The target was YneQ, from Bacilli.

Target sequence: MAFGIRRQDLKKWKREVQSGKVALITHYWYDERFPQYKTVTKAGCANRETLISWGEKHGLRPEWIHNRDPFPHFDLVGEWESGILESERHDPHAVIVNVIRRS

Starting antibody Fv, numbered sequentially along each chain: VH: QVQLVESGGGVVRPGRSLRLSCAASGFTFSKHYMNWVRQAPGKGLEWVAYINDGGEYTYYRDSVKGRFTISRDDSKNTLYLQMNSLRTEDTAVYYCARQPEHGPVVPQFIATLAVWGLGTTVTVSS VL: DIVMTQSPLSLSVTPGEPASISCRSSQSLLDDGDRNPLDWYLQKPGHSPQLLIYLASKRASGVPDRFSGSGSGTEYTLKISRVEAEDVGVYYCMQTKRLPLTFGQGTKLEIK

This is the structural model for those sequences.
Amino acid sequence: MAFGIRRQDLKKWKREVQSGKVALITHYWYDERFPQYKTVTKAGCANRETLISWGEKHGLRPEWIHNRDPFPHFDLVGEWESGILESERHDPHAVIVNVIRRS
Amino acid sequence: QVQLVESGGGVVRPGRSLRLSCAASGFTFSKHYMNWVRQAPGKGLEWVAYINDGGEYTYYRDSVKGRFTISRDDSKNTLYLQMNSLRTEDTAVYYCARQPEHGPVVPQFIATLAVWGLGTTVTVSS
Amino acid sequence: DIVMTQSPLSLSVTPGEPASISCRSSQSLLDDGDRNPLDWYLQKPGHSPQLLIYLASKRASGVPDRFSGSGSGTEYTLKISRVEAEDVGVYYCMQTKRLPLTFGQGTKLEIK
């Protein structure tokens, strides 16, 4: 279950994704089947080639892209989420829409 | 080759205890959530409990909660089920089952029981 | 708890003919990722269960393509396009959306 996204943050994320940038937004996630994981980060970009290339840089496969929303994205979890967020803080082309502290 | 072998079943009277073991080989045991599933004679499958890959989280079906304890010892590649206060309705074949290793994305997080052990029989009768 | 209801509970099939097994859940299994966490297992006589289908439609490794799964929400179907003698056993659906994980009652498939 996804929760804890401000409406304005989601709107900003959608705008940045549509602009052709890779934009990241983090939300709380609870799933009783996997209770050790507390957050998910969506990394999206409307340009699929850009998203695929970005994903490959981080070891992500194109078939993992989720297309439920009109904004194609990866749903990152666990240590990959943390590692990718840290890496993206240093990328001037990346957009991190919000920050959630992980406990 | 991936293998799960259960042991520790037997015939016991109601109120007694048994400890089941599930020996794992052929894969990195510490990377997988593990489950117990049981099957009463002539009946269907019934999920019992899981334990996560670090052992910090467990969950039990209501009918065994407080009586059964799932645990793991990753140094021995072994899953356990401690069954206390056994009842006749606990009579079943007990299987251990492995969930897939998780990946970096949500689609890689599934609770599917992809690999099953051979089963060990527990009979609780007066 | 999510109740899983299978039909039929027993099925007798001539070799080479198709078979179809239904599984209905007491509530929708559709998750936030638009997946359907519904598995199918086969338990051959004298053997442990084995995974056939996961996420409603994905075949497990080594499972022949004559097995297919479909469905969404509360209604799911396992189809065998041409039944073979080795397909005999009991088929179970299992939902993996909520704890406790729950199985259907099973469908016994026999060759006539």

All structures and binding effects described here were predicted by computation, and none was measured in an experiment.

## Round 1

The first variant carried VH Tyr33→Gln + VH Tyr57→Gln. In CDR-H1, Tyr33 had rested against target Phe34 and Gln36 and hydrogen-bonded to the latter. In CDR-H2, Tyr57 had lain against target Pro35 and Gln36. Predicted affinity decreased sharply, leaving the starting design as the incumbent. No reliable binding pose emerged. Glutamine probably could not replace a broad aromatic surface, although this round did not separate the two mutations.

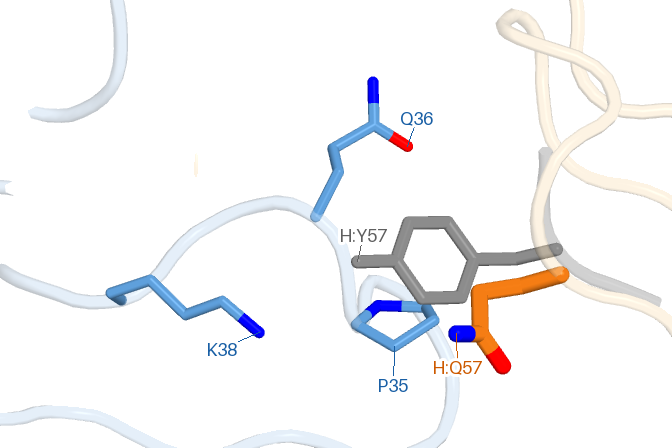
VH Tyr57→Gln is overlaid on the earlier pose, with the old side chain gray, the new one orange, and target Pro35, Gln36 and Lys38 blue. The close-ups each come from a single predicted structure, whose polar contacts are dashed; a bond that most other predictions lack is treated as absent in the text.

## Round 2

VL Pro37→Arg changed a CDR-L1 residue that had only grazed target Arg33. Predicted affinity decreased, and the mutation was dropped. The new arginine put a positive charge beside target Arg33, while VH Tyr50 lost its packing on that residue and VH Asn52 lost its hydrogen bond to target Gln36. Charge repulsion was a likely cause, perhaps compounded by the loss of proline's rigidity.

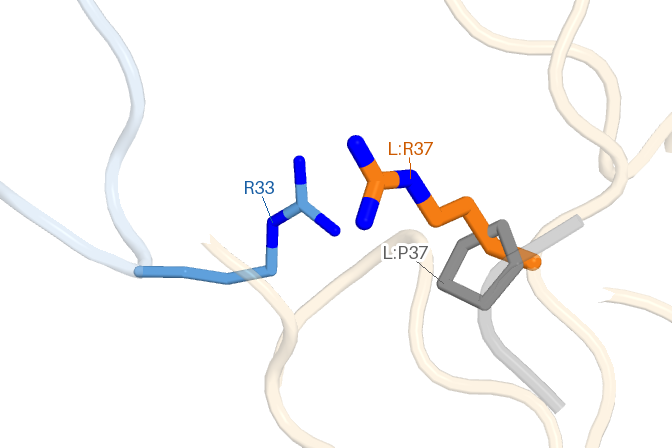
VL Pro37→Arg is shown beside target Arg33.

## Round 3

In CDR-L3, VL Thr96→Tyr replaced a residue whose backbone had hydrogen-bonded to target Arg33. A large decrease in predicted affinity followed, so threonine stayed. The variant could not be placed on the target with confidence. The bulky ring may have crowded the site and displaced the backbone that made the bond.

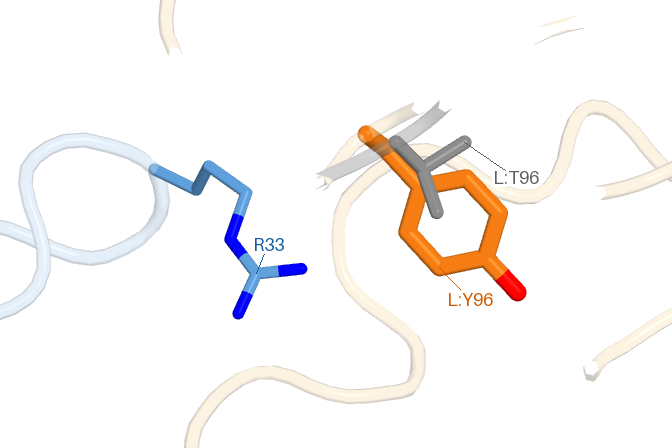
VL Thr96→Tyr is superimposed on the earlier pose near target Arg33.

## Round 4

VH Tyr57→Ile + VH Phe109→Trp altered two aromatic contacts. Tyr57 had covered target Pro35 and Gln36, and Phe109, in CDR-H3, had nestled against target Phe34, Tyr37 and Val77. Predicted affinity decreased steeply, and neither mutation was kept. Without a dependable pose, the cause remained uncertain: isoleucine lacks a flat ring, tryptophan may have been too large, or both may have mattered.

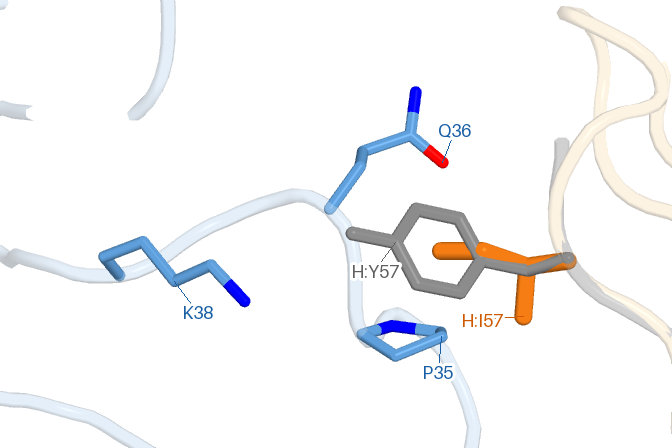
VH Tyr57→Ile is laid onto the earlier pose with target Pro35, Gln36 and Lys38.

## Round 5

VH Tyr57→Gln was next made alone, removing the ring that lay against target Pro35 and Gln36. Again predicted affinity decreased greatly, and the incumbent stood. No trustworthy pose was obtained. This mutation was thus sufficient for a loss like that in round 1. Aromatic rings stack well on proline, and a flexible amide was probably a poor substitute.

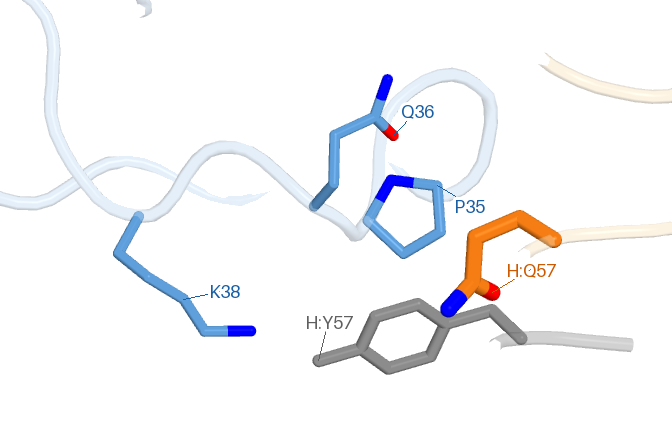
VH Tyr57→Gln appears with target Pro35, Gln36 and Lys38.

## Round 6

VL Gly33→Tyr added a large side chain to CDR-L1, where glycine had made only glancing contact with target His66. Predicted affinity increased, and the variant became the incumbent. The tyrosine settled against target Asp75, a residue also contacted by CDR-H3. It probably helped by covering surface that glycine could not reach.

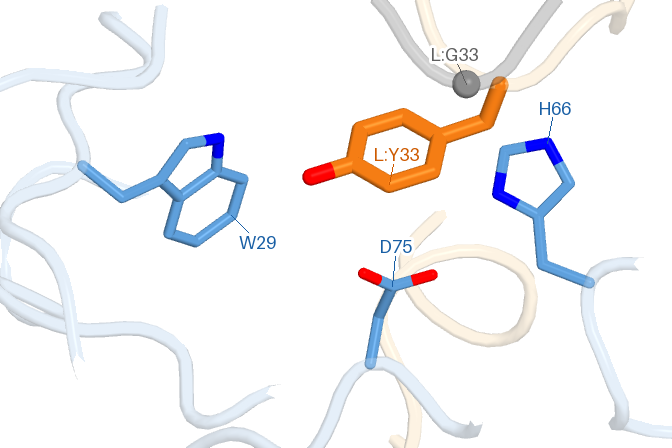
VL Gly33→Tyr is shown with target Trp29, His66 and Asp75.

## Round 7

VH His102→Leu + VH Val106→Ile both lay in CDR-H3. In the incumbent, His102 had touched and hydrogen-bonded to target Tyr37. Val106 had contacted target Trp29, Val40, Asp75 and Val77, with a backbone-to-backbone hydrogen bond to Asp75. Predicted affinity was essentially unchanged, and the pair was set aside.

Leu102 met target Phe34 and Tyr37 but made no hydrogen bond. Ile106 kept the backbone bond but lost target Val40, and VH Asn52 lost its bond to target Gln36. Gains and losses may have cancelled.

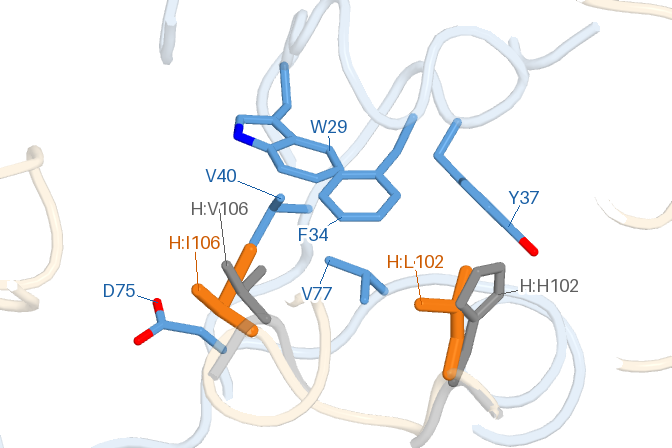
VH His102→Leu + VH Val106→Ile are drawn among target Trp29, Phe34, Tyr37, Val40, Asp75 and Val77.

## Round 8

VH Ile110→Leu moved the branch point of a CDR-H3 side chain that had just brushed target Phe34. Predicted affinity held steady, so isoleucine remained. Leucine made equally little contact, although VL Asp34 gained a hydrogen bond to target His66. This peripheral position apparently accommodated either isomer.

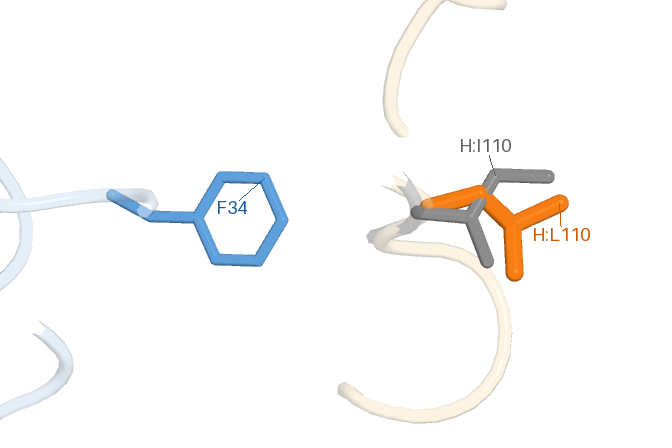
VH Ile110→Leu appears near target Phe34.

## Round 9

This round combined VH Gln99→Tyr + VL Tyr33→Lys. Gln99, in CDR-H3, had scarcely reached target Phe34, whereas VL Tyr33 had leaned on target Asp75. The pair decreased predicted affinity and was discarded.

Tyr99 now packed against target Phe34, and Lys33 formed a salt bridge with target Asp75 but also approached the positively charged target Lys42. Hydrogen bonds from VH Asn52 to target Gln36 and from the VL Lys97 backbone to target Arg33 disappeared. Repulsion and lost ring packing may have outweighed the salt bridge, but neither mutation was tested alone.

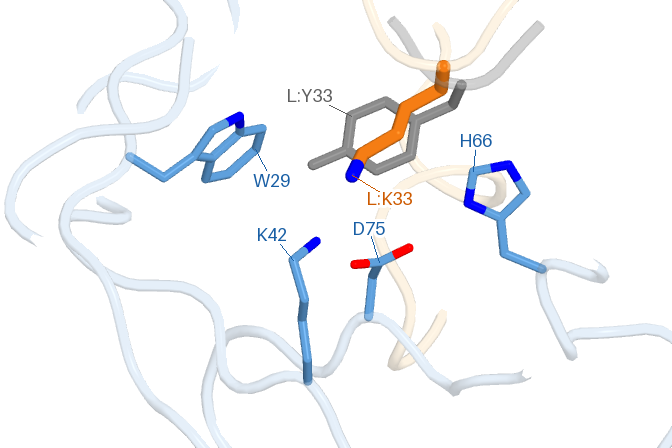
VL Tyr33→Lys is shown with target Trp29, Lys42, His66 and Asp75.

## Round 10

VH Val105→Lys introduced a charge into CDR-H3, where valine had sat against target Trp64 and Asp75. The decrease in predicted affinity was large, and valine was retained. Lysine still touched Trp64 but lost the contact with Asp75, forming no salt bridge to it. VH Tyr33 also lost its packing on target Gln36. A long, charged side chain was probably costly in a place suited to a compact, nonpolar one.

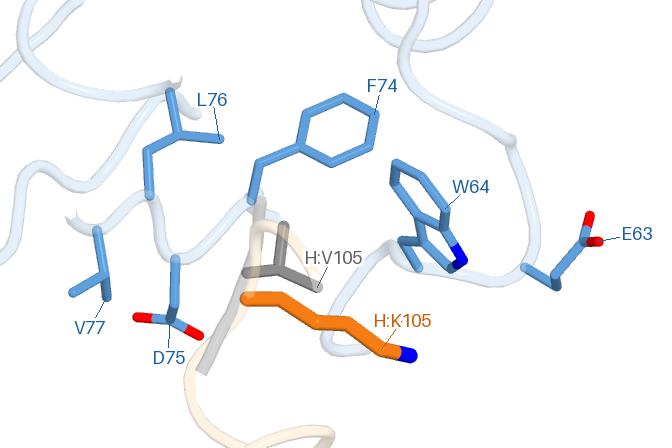
VH Val105→Lys is drawn with target Glu63, Trp64, Phe74, Asp75, Leu76 and Val77.

## Round 11

VH Phe109→Leu put a smaller hydrophobic residue where the ring had met target Phe34, Tyr37 and Val77. The result was an increase in predicted affinity, and the mutation joined VL Tyr33 in the incumbent. Leucine kept those partners and also reached target Trp29, although VH Val106 lost contact with target Val77. The branched side chain probably fitted this aromatic cluster better than a rigid ring did.

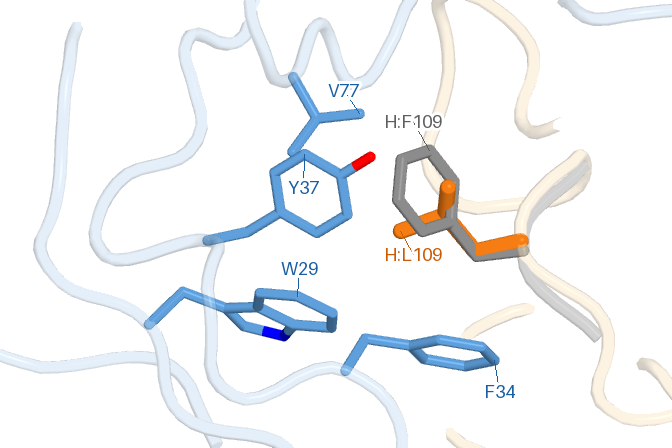
VH Phe109→Leu appears among target Trp29, Phe34, Tyr37 and Val77.

## Round 12

VL Lys97→Leu removed a charge from a CDR-L3 residue that had hydrogen-bonded to target Arg33 through its backbone. There was no appreciable change in predicted affinity, and lysine stayed. Leucine preserved the bond, suggesting that the main chain mattered more here than the side chain.

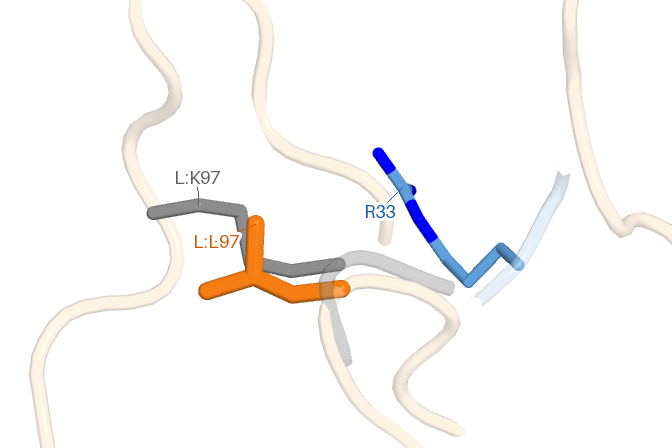
VL Lys97→Leu is shown beside target Arg33.

## Round 13

VH His102→Pro + VH Pro107→Ser added one proline to CDR-H3 and removed another. His102 had contacted target Phe34 and Tyr37, hydrogen-bonding to the latter, while Pro107 had no consistent target partner. Predicted affinity increased, and both mutations passed into the incumbent.

Pro102 only skimmed target Tyr37, and Ser107 only skimmed target Trp64, so direct contacts did not explain the gain. Relocating the proline may have favored the loop's bound shape, but neither mutation could be credited separately.

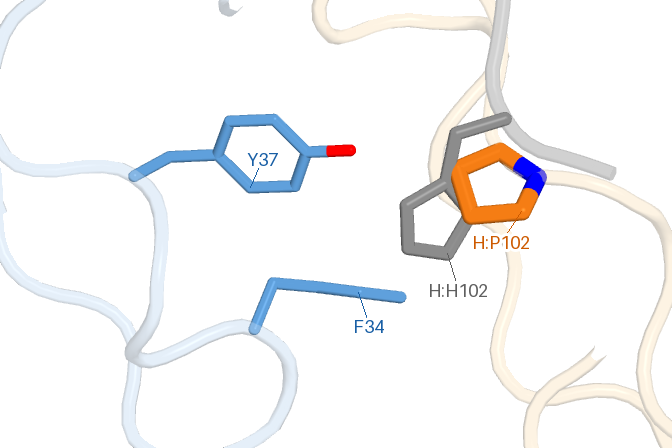
VH His102→Pro is drawn with target Phe34 and Tyr37.

## Round 14

VH Pro104→Ile changed a CDR-H3 residue that had been tucked against target Leu60, Trp64 and Trp80, its backbone hydrogen-bonded to that of target Val77. Predicted affinity decreased, and proline was kept. Isoleucine preserved all these interactions, so the contacts offered no explanation. Proline's ring may have fitted more closely or held the backbone ready for binding.

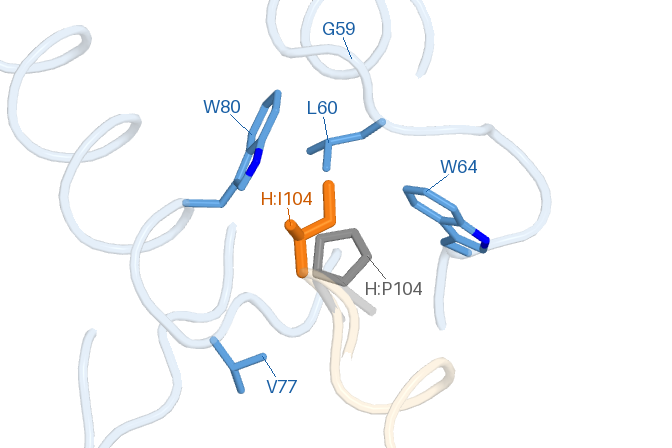
VH Pro104→Ile appears with target Gly59, Leu60, Trp64, Val77 and Trp80.

## Round 15

VH Pro104→Ile + VL Lys97→Tyr revisited the proline that lay against target Leu60, Trp64 and Trp80, and the lysine whose backbone bonded to target Arg33. This combination also decreased predicted affinity, leaving the incumbent in place. Both positions kept their backbone hydrogen bonds, but Ile104 no longer reached target Leu60. Given round 14, the loss of proline was the likelier cause.

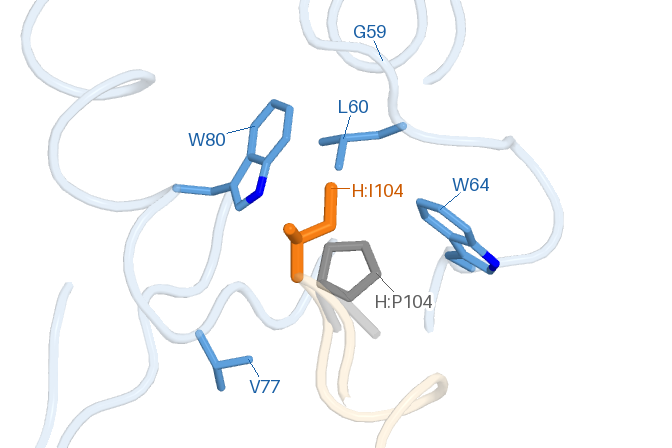
VH Pro104→Ile is shown in the double variant with target Gly59, Leu60, Trp64, Val77 and Trp80.

## Round 16

VL Lys97→Trp placed a large aromatic group on the residue whose backbone had engaged target Arg33. Predicted affinity remained about the same, and the mutation was not adopted. Tryptophan kept the bond and added packing against the arginine. The extra contact evidently brought little net benefit, consistent with a position tolerant of different side chains.

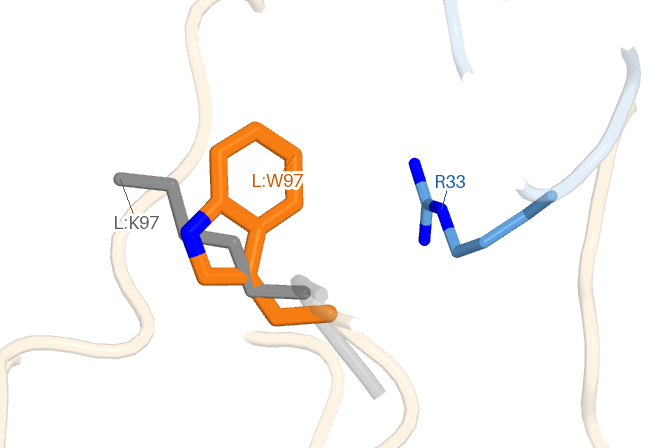
VL Lys97→Trp is drawn next to target Arg33.

## Round 17

VH Tyr33→Ser removed the CDR-H1 ring that had rested on target Phe34 and Gln36 and hydrogen-bonded to Gln36. Predicted affinity was little changed, and the incumbent kept its tyrosine.

Serine made no lasting target contact, and VH Asn52 lost its bond to target Gln36. Meanwhile, VH Tyr50 shifted its hydrogen bond from the backbone of target Glu32 to that of target Arg33. The contacts did not readily explain this tolerance, and VH Tyr33 may have contributed less than its interactions suggested.

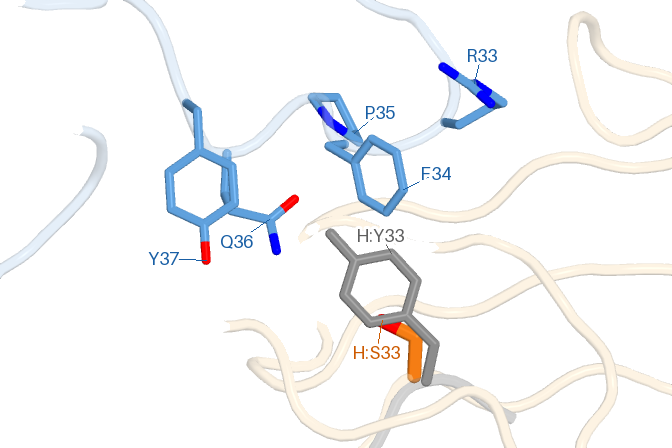
VH Tyr33→Ser appears with target Arg33, Phe34, Pro35, Gln36 and Tyr37.

## The final design

The best design was the incumbent from round 13, carrying VH His102→Pro + VH Pro107→Ser + VH Phe109→Leu + VL Gly33→Tyr. Its predicted affinity showed a large increase over the start, and its interface was modelled with confidence.

Final sequence: VH: QVQLVESGGGVVRPGRSLRLSCAASGFTFSKHYMNWVRQAPGKGLEWVAYINDGGEYTYYRDSVKGRFTISRDDSKNTLYLQMNSLRTEDTAVYYCARQPEPGPVVSQLIATLAVWGLGTTVTVSS VL: DIVMTQSPLSLSVTPGEPASISCRSSQSLLDDYDRNPLDWYLQKPGHSPQLLIYLASKRASGVPDRFSGSGSGTEYTLKISRVEAEDVGVYYCMQTKRLPLTFGQGTKLEIK

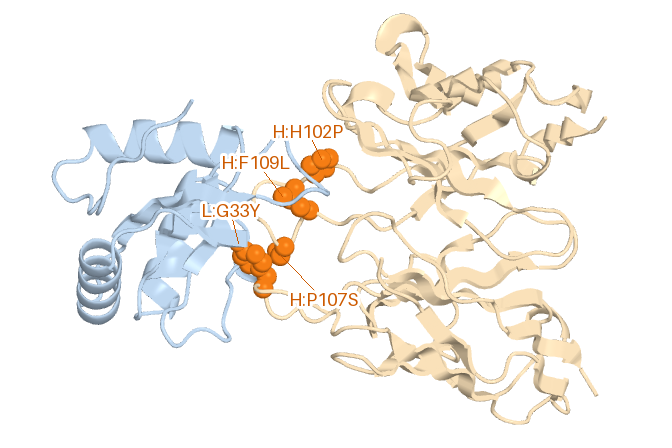
The whole final complex is shown with the target pale blue, the binder pale orange, and side chains that differ from the start as orange spheres.

Against YneQ, the predictions favored compact, nonpolar side chains at the main CDR-H3 contacts: VH Pro104 against target Leu60, Trp64 and Trp80, VH Val105 against target Trp64 and Asp75, and VH Leu109 among target Trp29, Phe34 and Tyr37. Backbone hydrogen bonds from VH Pro104 and Val106 to target Val77 and Asp75 secured this loop, and VH Pro102 and Ser107 were favored as a pair.

Around that core, they favored tyrosine at VH 57, lying on target Pro35 and Gln36, and at VL 33, which touched target Asp75 and hydrogen-bonded to target Trp29 in the final model. VL Asp34, never varied, supplied a salt bridge to target Arg68. The small threonine was preferred at VL 96, whereas VH 33, VH 110 and VL 97 tolerated the single mutations tried.

The changes to avoid, by these predictions, were removing the ring at VH 57 or the proline at VH 104, adding bulk at VL 96, and placing a positive charge at VH 105 or at VL 37 beside target Arg33.